Antibody mutations at the surface of a SPOR domain-containing protein

The target was a SPOR domain-containing protein from Achromobacter.

Target sequence: ALALLEGRNAPASAPKPDTPKPAASKGNFVLQIAAYTTSEDAQSRRGKLHQAGVTNAFVEQATINGKQQYRLRVGPFPSREAAQAAQARLRTLGYDNGFIAVQ

Starting antibody Fv, numbered sequentially along each chain: VH: EVQLQESGPGLAKPSQTLSLTCSVTGSSITSDFWNWIRKFPGNKLEYMGYISFSGSTYYNPSLKSQISITRDTSKNHYYLQLNSVTTEDTATYYCARPVPFLGPFGVWGTGTTVTVSS VL: DIVLTQSPASLPVSLGQRATISCRASKSVKLEKVNFLHWYQQKPGQPPKPLIYLASVADSGVPARFSGSGSGTDFTLNIHPVEEEDAATYYCQHSLSRPYTFGGGTKLEIK

The two are predicted to dock like this:
Amino acid sequence: ALALLEGRNAPASAPKPDTPKPAASKGNFVLQIAAYTTSEDAQSRRGKLHQAGVTNAFVEQATINGKQQYRLRVGPFPSREAAQAAQARLRTLGYDNGFIAVQ
Amino acid sequence: EVQLQESGPGLAKPSQTLSLTCSVTGSSITSDFWNWIRKFPGNKLEYMGYISFSGSTYYNPSLKSQISITRDTSKNHYYLQLNSVTTEDTATYYCARPVPFLGPFGVWGTGTTVTVSS
Amino acid sequence: DIVLTQSPASLPVSLGQRATISCRASKSVKLEKVNFLHWYQQKPGQPPKPLIYLASVADSGVPARFSGSGSGTDFTLNIHPVEEEDAATYYCQHSLSRPYTFGGGTKLEIK
């Protein structure tokens, strides 16, 4: 199947953690595709996503159950439908474990 | 805010090479995919191709022997070149950036019209 | 290539009435439950403007009188009620796979 990543899709530029993008696709839906215990691991995976054409991937720091985690997310998307479309394309690249969140 | 602006010669003669420039502001062309689309006098739209954030290209197979897309990252410009044009290449040429991940073209330039005639 | 066939090519409509524009794809543009089919509005002297994406989602700022529906190969853009400012050419476009293609356009005219 053909995807729009890295010659298939056209993702947006990478945002800062917890900062929504000021672009035309501004919104409050994101995909969370992974979480890591270190910033270095999250940023490394973000870099690989960027190279694959997912340029709106970003890392967001959070504390869950008293533990610090670094969430790898893609977005923001202007609607749940847009996030679902991105999720469908990410599955063609092997990113099967994500979920849609609202920021 | 991302803005795109096309520029070109306005007029070309058959068999010449047509060269167009897209000037991009508000975003680096080393992010996203940067596209060319044209509209013919009969209002038909044709997707032509793109240059990616890494410099790789995709060309519509209908144009493959004719088209070249390049860029100058220091100027934040990307370019369209069409070889051996004919009157059938008369069109309004647009540069465009897609909506991230989804594929529709969310930001367009204002367009530049090129007439190919003797 | 996925061919998008729009009908009608020209659509005269009275103010306040409903305009219905059809787009048929030669192959499905659906991946999983998502339709990668989009609609644009283009007025003279302007570039195309996104209107509806993913078959049914209105772009930001698009009036509620515009709606999209359909799935797989058959899609519809509805405008109700038609207003003076809606006089334009409308295009469908798919982004499922390369090359991306556009429908032939539908010119909406106020009679």

Nothing here was measured experimentally; all structures and binding effects were computed predictions.

1. Predicted binding, given heavy F53P with light V57G and Y100H, dropped sharply. In the starting design, heavy Phe53 had rested against target Glu6, Gln51 and Gly53, light Val57 against target Glu81, and light Tyr100 against target Leu4. The variant could not be placed reliably. Reducing nonpolar surface at these separate sites may have been the cost, but no single mutation could be blamed. The starting design remained the current lead.

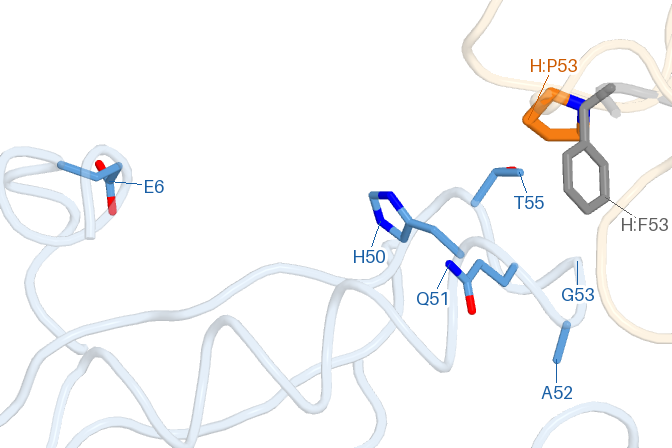
Heavy F53P near target Glu6, Gln51 and Gly53, with the old side chain in gray, the new one in orange and target residues in blue. In every panel, a dashed line is a polar contact in that particular model; a bond that most other predictions lack is treated as absent in the text.

2. When heavy Y50F and L102Y were introduced, binding was predicted to improve. Without its hydroxyl, heavy residue 50 lost a hydrogen bond to the backbone of target Gly7. Heavy Tyr102 lay against target Ala82, as the leucine had. The binder repositioned, and heavy Phe101 left target Leu5. These contacts did not explain the gain or show which mutation supplied it. Both were carried forward in the current lead.

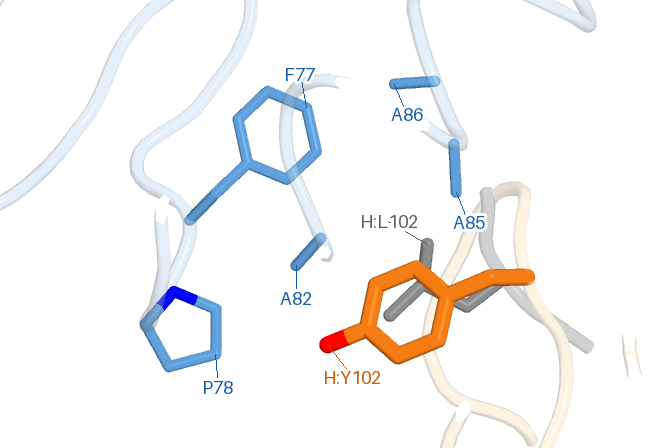
Heavy L102Y beside target Phe77, Pro78 and Ala82.

3. Following heavy D32Y with light F36Y and V57P, the target was expected to be bound less well than by the current lead. Heavy residue 32 only grazed target Thr55 before and after, and light Pro57 kept the contact with target Glu81. Light Tyr36 stayed against target Ala85 and Arg89 and added a hydrogen bond to that alanine's backbone. However, the binder moved, and heavy Phe53 lost target Thr55. An added hydrogen bond was thus no guarantee of a better design.

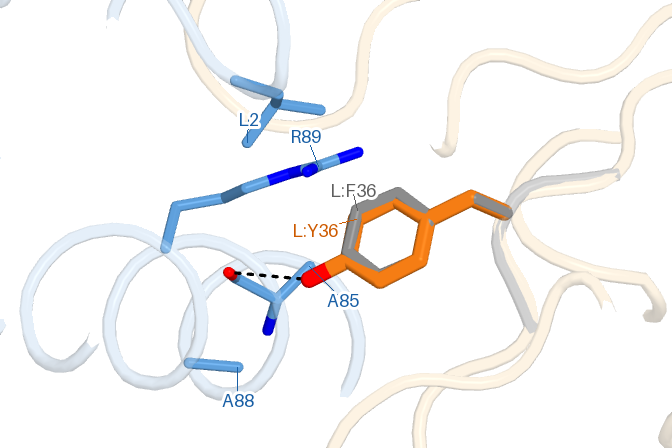
Light F36Y near target Ala85, Ala88 and Arg89, with the old binder laid onto the new pose.

4. With light Y53F and L54Y, modelled binding fell steeply. Light Tyr53, a framework residue, had hydrogen-bonded to target Ser79, while light Leu54 had touched target Glu81 and Ala85. No dependable complex emerged. Phenylalanine lacked the hydroxyl for that bond, and the new tyrosine may have crowded the target helix, but the two effects could not be separated.

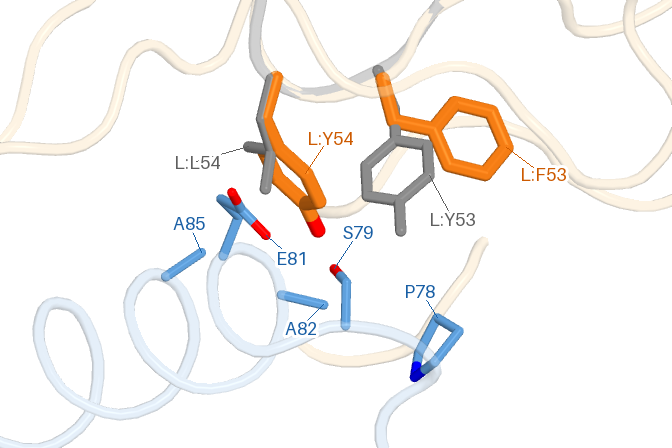
Light Y53F and L54Y near target Ser79, Glu81 and Ala85, with the variant laid onto the earlier design's pose.

5. Introducing heavy F101I with light L54S and S95T was predicted to weaken binding greatly. Heavy Phe101, in CDR-H3, had occupied a largely hydrophobic patch formed by target Val54, Val74, Phe77, Ala86, Arg89 and Leu90. Its backbone and that of light Ser95 had both hydrogen-bonded to target Arg89, and light Leu54 had met target Glu81 and Ala85. The variant's placement was too uncertain to tell which of these contacts survived.

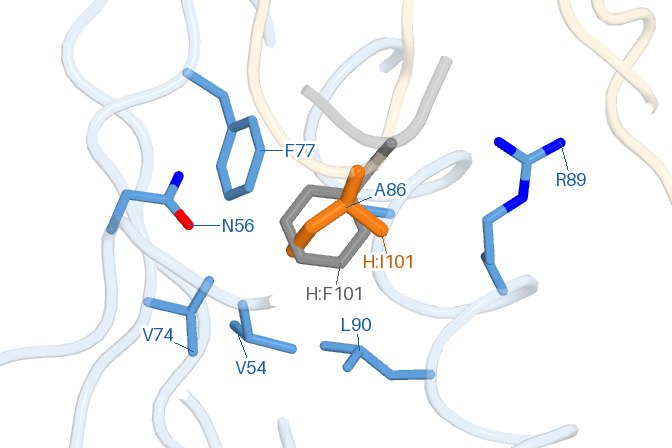
Heavy F101I among target Val54, Phe77, Ala86 and Arg89.

6. After light Y53G and V57T, the target was bound far worse in the model than by the current lead. Light Gly53 gave up the hydrogen bond to target Ser79. Light Thr57 only brushed target Ser79 and Glu81, whereas the valine had sat against the glutamate, and the binder changed position. Both variants lacking light Tyr53 had fared badly, suggesting a role for its hydroxyl, although each carried a second mutation.

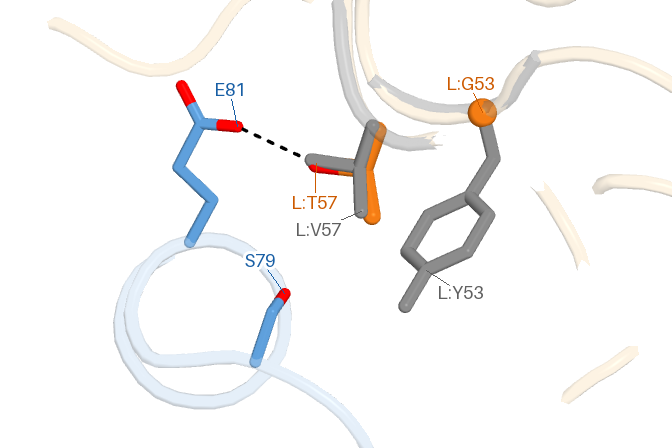
Light Y53G and V57T beside target Ser79 and Glu81, with the old binder laid onto the new pose.

7. Computed binding, given heavy Y102G and light E32G, dropped heavily. Heavy residue 102 left target Ala82 and merely skimmed target Arg89. Light residue 32 lost both its contact with target Ala88 and its salt bridge to target Arg91. The binder settled differently, gaining a backbone hydrogen bond between heavy Asp32 and target Thr55, which apparently could not offset the removal of two side chains. The glycines may also have loosened their loops.

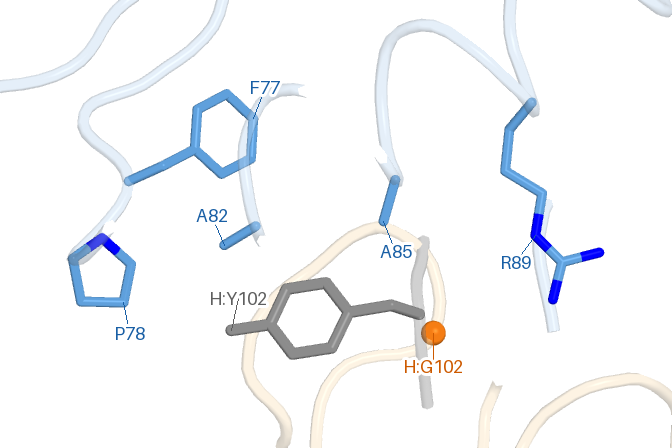
Heavy Y102G near target Phe77, Ala82 and Arg89.

8. When heavy F101L was introduced alone, predicted binding improved. The leucine kept target Val54 and Ala86 and the backbone hydrogen bond to target Arg89, but reached less of the hydrophobic patch than the phenylalanine had. As the binder adjusted, neighbouring heavy Tyr102 came against target Phe77. The smaller, still nonpolar side chain plausibly allowed the loop as a whole to seat better. This variant became the current lead.

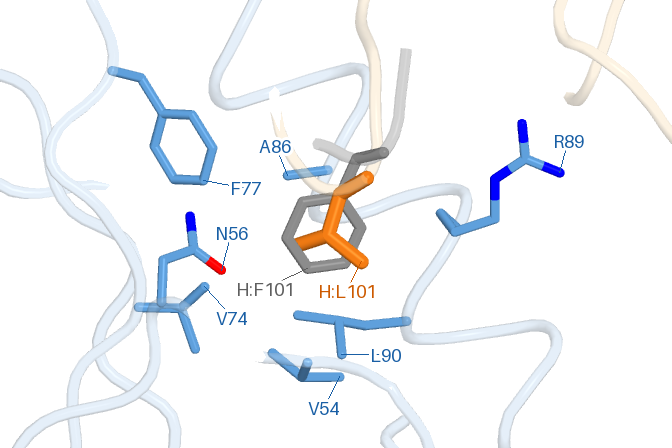
Heavy F101L among target Val54, Phe77, Ala86 and Arg89.

9. Following heavy L101H and light L31V, the target was predicted to be bound much less well than by the current lead. Heavy His101 retained the leucine's contacts, reached target Phe77 and hydrogen-bonded to target Asn56. The shorter light Val31 scarcely reached target Ala88 and Thr92, which the leucine had covered. The binder also moved, and heavy Asp32 lost its hydrogen bond to target Thr55. Those losses, or the cost of burying a polar ring, may have outweighed the new contacts.

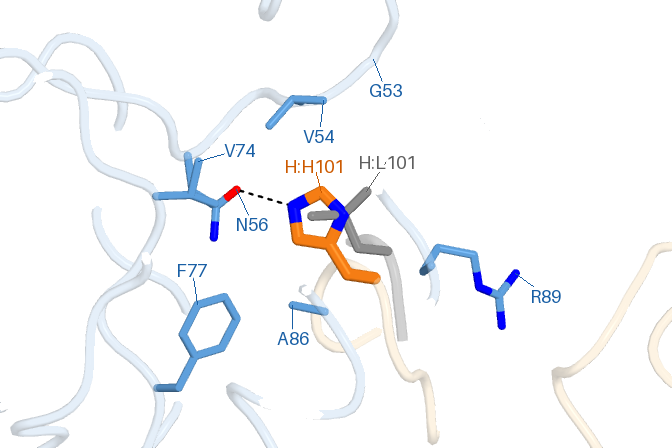
Heavy L101H near target Val54, Asn56, Phe77 and Arg89.

10. With heavy F33N and L101S and light L54N, expected binding fell a long way. Heavy Phe33 had touched target Gly53, heavy Leu101 had met target Val54 and Ala86, and light Leu54 had lain along target Glu81 and Ala85. No trustworthy arrangement was found for the variant. Each mutation put a polar side chain in place of a hydrophobic one, probably a poor exchange opposite mostly nonpolar partners.

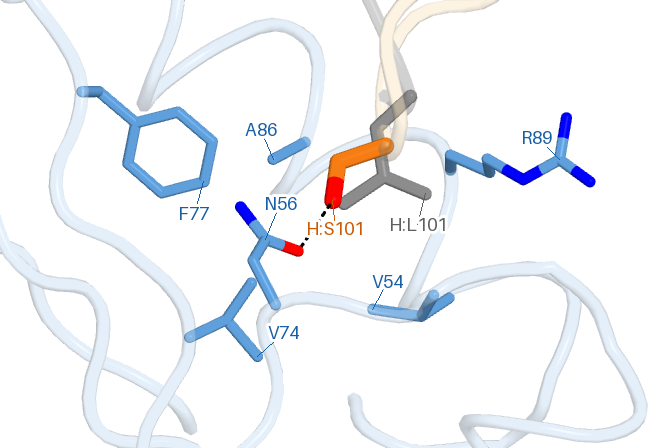
Heavy L101S among target Val54, Phe77 and Ala86.

11. Introducing heavy F53L, S54N and R97M strengthened predicted binding. In CDR-H2, heavy Leu53 kept target His50 and Gln51 while releasing target Gly53 and Thr55. Heavy Asn54 touched and hydrogen-bonded to target Gln51, where the shorter serine had made no lasting contact, and heavy Asp32 settled against target Thr55. Heavy residue 97 had no consistent target contact in either form. The longer reach of the amide was a plausible cause, though it was not tested alone. All three mutations entered the current lead.

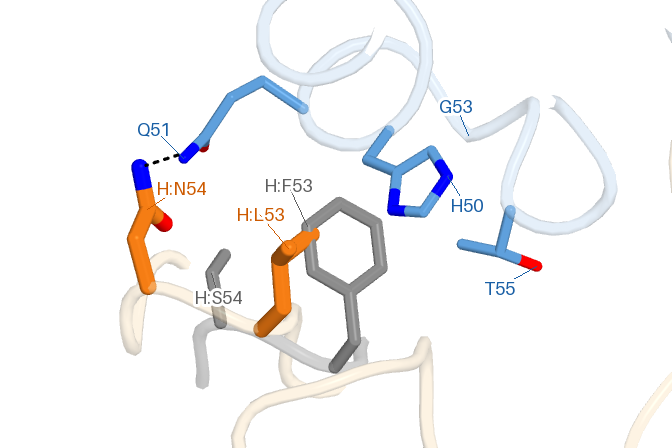
Heavy F53L and S54N beside target His50, Gln51, Gly53 and Thr55.

12. After light E32L, the target was expected to be bound more weakly than by the current lead. The leucine lay against target Ala88 and Arg91 but could not replace the glutamate's salt bridge to that arginine. Light Leu31 also lost target Ala88, while heavy Tyr102 gained target Ala85. This single mutation suggested that a complementary charge was worth more here than nonpolar contact.

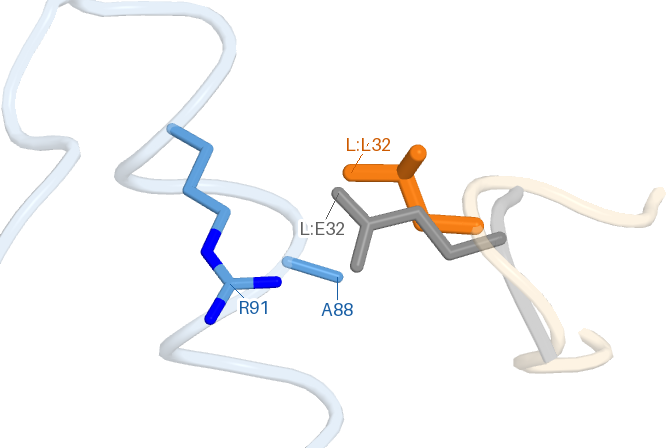
Light E32L beside target Ala88 and Arg91.

13. Modelled binding, given heavy L53N and L101I, declined. Heavy Asn53 made only glancing contact with target His50 and Gln51, where the leucine had rested. Heavy Ile101 kept the backbone hydrogen bond to target Arg89 but traded target Leu90 for Phe77, and heavy Tyr102 traded target Pro78 for Ala85. Either the thinner CDR-H2 contact or isoleucine's branching near the backbone could have been responsible.

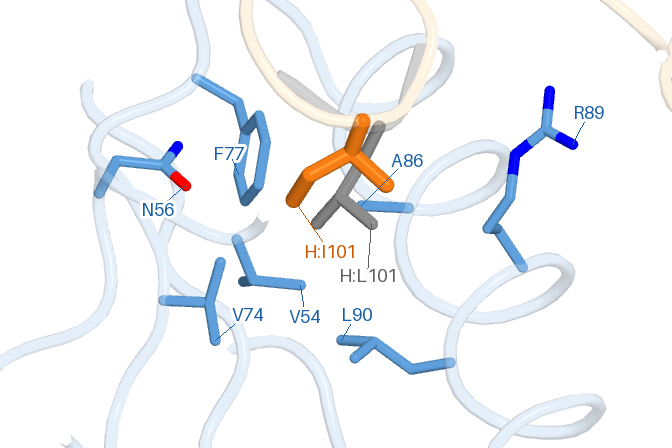
Heavy L101I among target Val54, Phe77, Arg89 and Leu90.

14. When heavy D32N and Y102W and light L54F were introduced, binding was predicted to weaken severely. Heavy residue 102 moved from target Phe77, Pro78 and Ala82 to target Val54, Ala86 and Arg89, and heavy Pro100 took over part of the vacated surface. Heavy Leu101 lost target Ala86 and its backbone hydrogen bond to target Arg89, as though the bulky tryptophan had displaced it. Heavy Asn32 also lost the bond to target Thr55, while light Phe54 added target Ala82, so the tryptophan could not be held solely responsible.

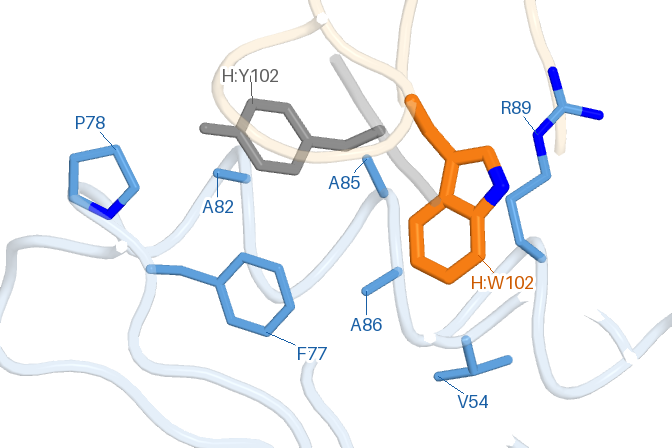
Heavy Y102W near target Val54, Phe77, Ala86 and Arg89.

15. Following heavy L53F and Y102L, both returns to starting residues, the target was bound less well in the prediction than by the current lead. Heavy Phe53 regained target Thr55, while heavy Asp32 ceased to lean on it. Heavy Leu102 kept target Phe77 and Ala82 and added Ala85 and Ala86, but lost Pro78. The result supported heavy Leu53 and Tyr102 as a pair, perhaps partly because an aromatic ring suited the proline.

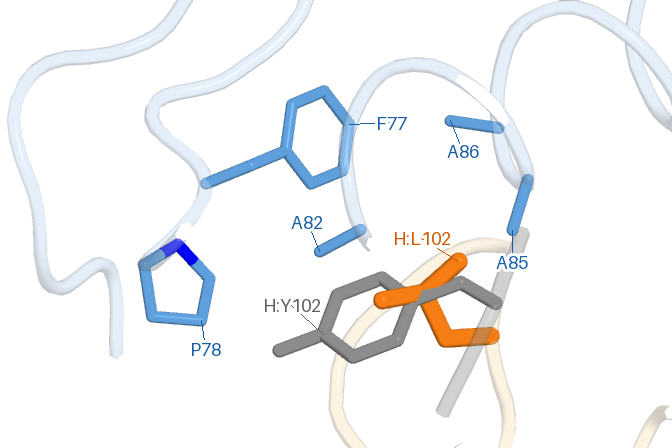
Heavy Y102L beside target Phe77, Pro78, Ala82 and Ala85.

16. With heavy L101R alone, predicted binding plunged. The leucine had nestled among target Val54, Ala86, Arg89 and Leu90, and the arginine variant yielded no reliable complex. A long, positively charged side chain was probably ill suited to a hydrophobic site bordered by another arginine. The mutation was not kept.

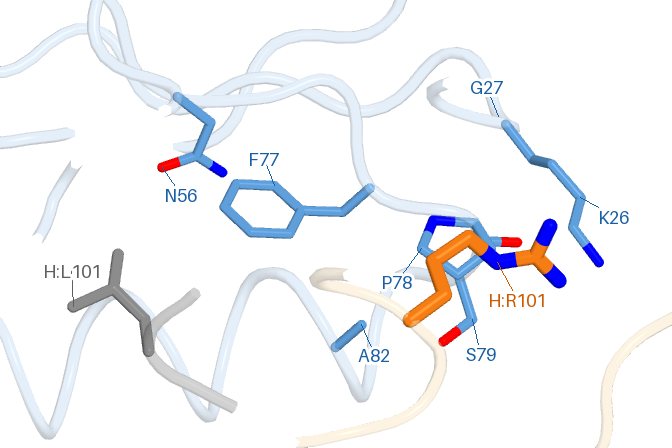
Heavy L101R with target Asn56, Phe77, Pro78 and Ser79, the variant laid onto the earlier design's pose.

The best design overall was variant 11, which carried heavy Y50F, F53L, S54N, R97M, F101L and L102Y with an unchanged light chain. It was predicted to bind far better than the starting design, and its interface was modelled with confidence.

Final sequence: VH: EVQLQESGPGLAKPSQTLSLTCSVTGSSITSDFWNWIRKFPGNKLEYMGFISLNGSTYYNPSLKSQISITRDTSKNHYYLQLNSVTTEDTATYYCAMPVPLYGPFGVWGTGTTVTVSS VL: DIVLTQSPASLPVSLGQRATISCRASKSVKLEKVNFLHWYQQKPGQPPKPLIYLASVADSGVPARFSGSGSGTDFTLNIHPVEEEDAATYYCQHSLSRPYTFGGGTKLEIK

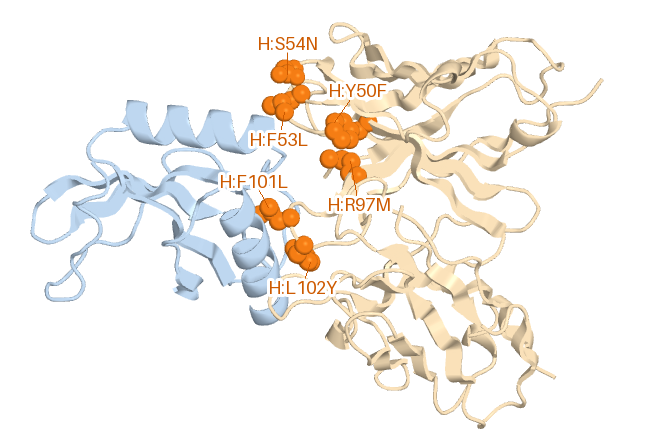
The whole final complex, with the target in pale blue, the binder in pale orange and the side chains that differ from the start as orange spheres.

For this target, the predictions favored an interface centred on CDR-H3. Leucine was the best residue tried at heavy 101, with its side chain among target Val54, Ala86 and Leu90 and its backbone bonded to target Arg89. Beside it, tyrosine at heavy 102 covered target Phe77, Pro78 and Ala82. On one flank, heavy Leu53 and Asn54 offered nonpolar contact and a hydrogen bond at target Gln51, and heavy Asp32 bonded to target Thr55. On the other, the predictions favored a negative charge at light 32 facing target Arg91, a tyrosine hydroxyl at light 53 for target Ser79, and nonpolar side chains at light 31, 36, 54 and 57 along the target helix.

Only heavy 101 and light 32 were probed by single mutations, so the other preferences were less certain. The predictions argued most directly against arginine at heavy 101 and against giving up the light Glu32 salt bridge. They also disfavored combinations that made hydrophobic contact residues polar, cut contacting side chains back to glycine, or placed larger rings at heavy 102 or light 54.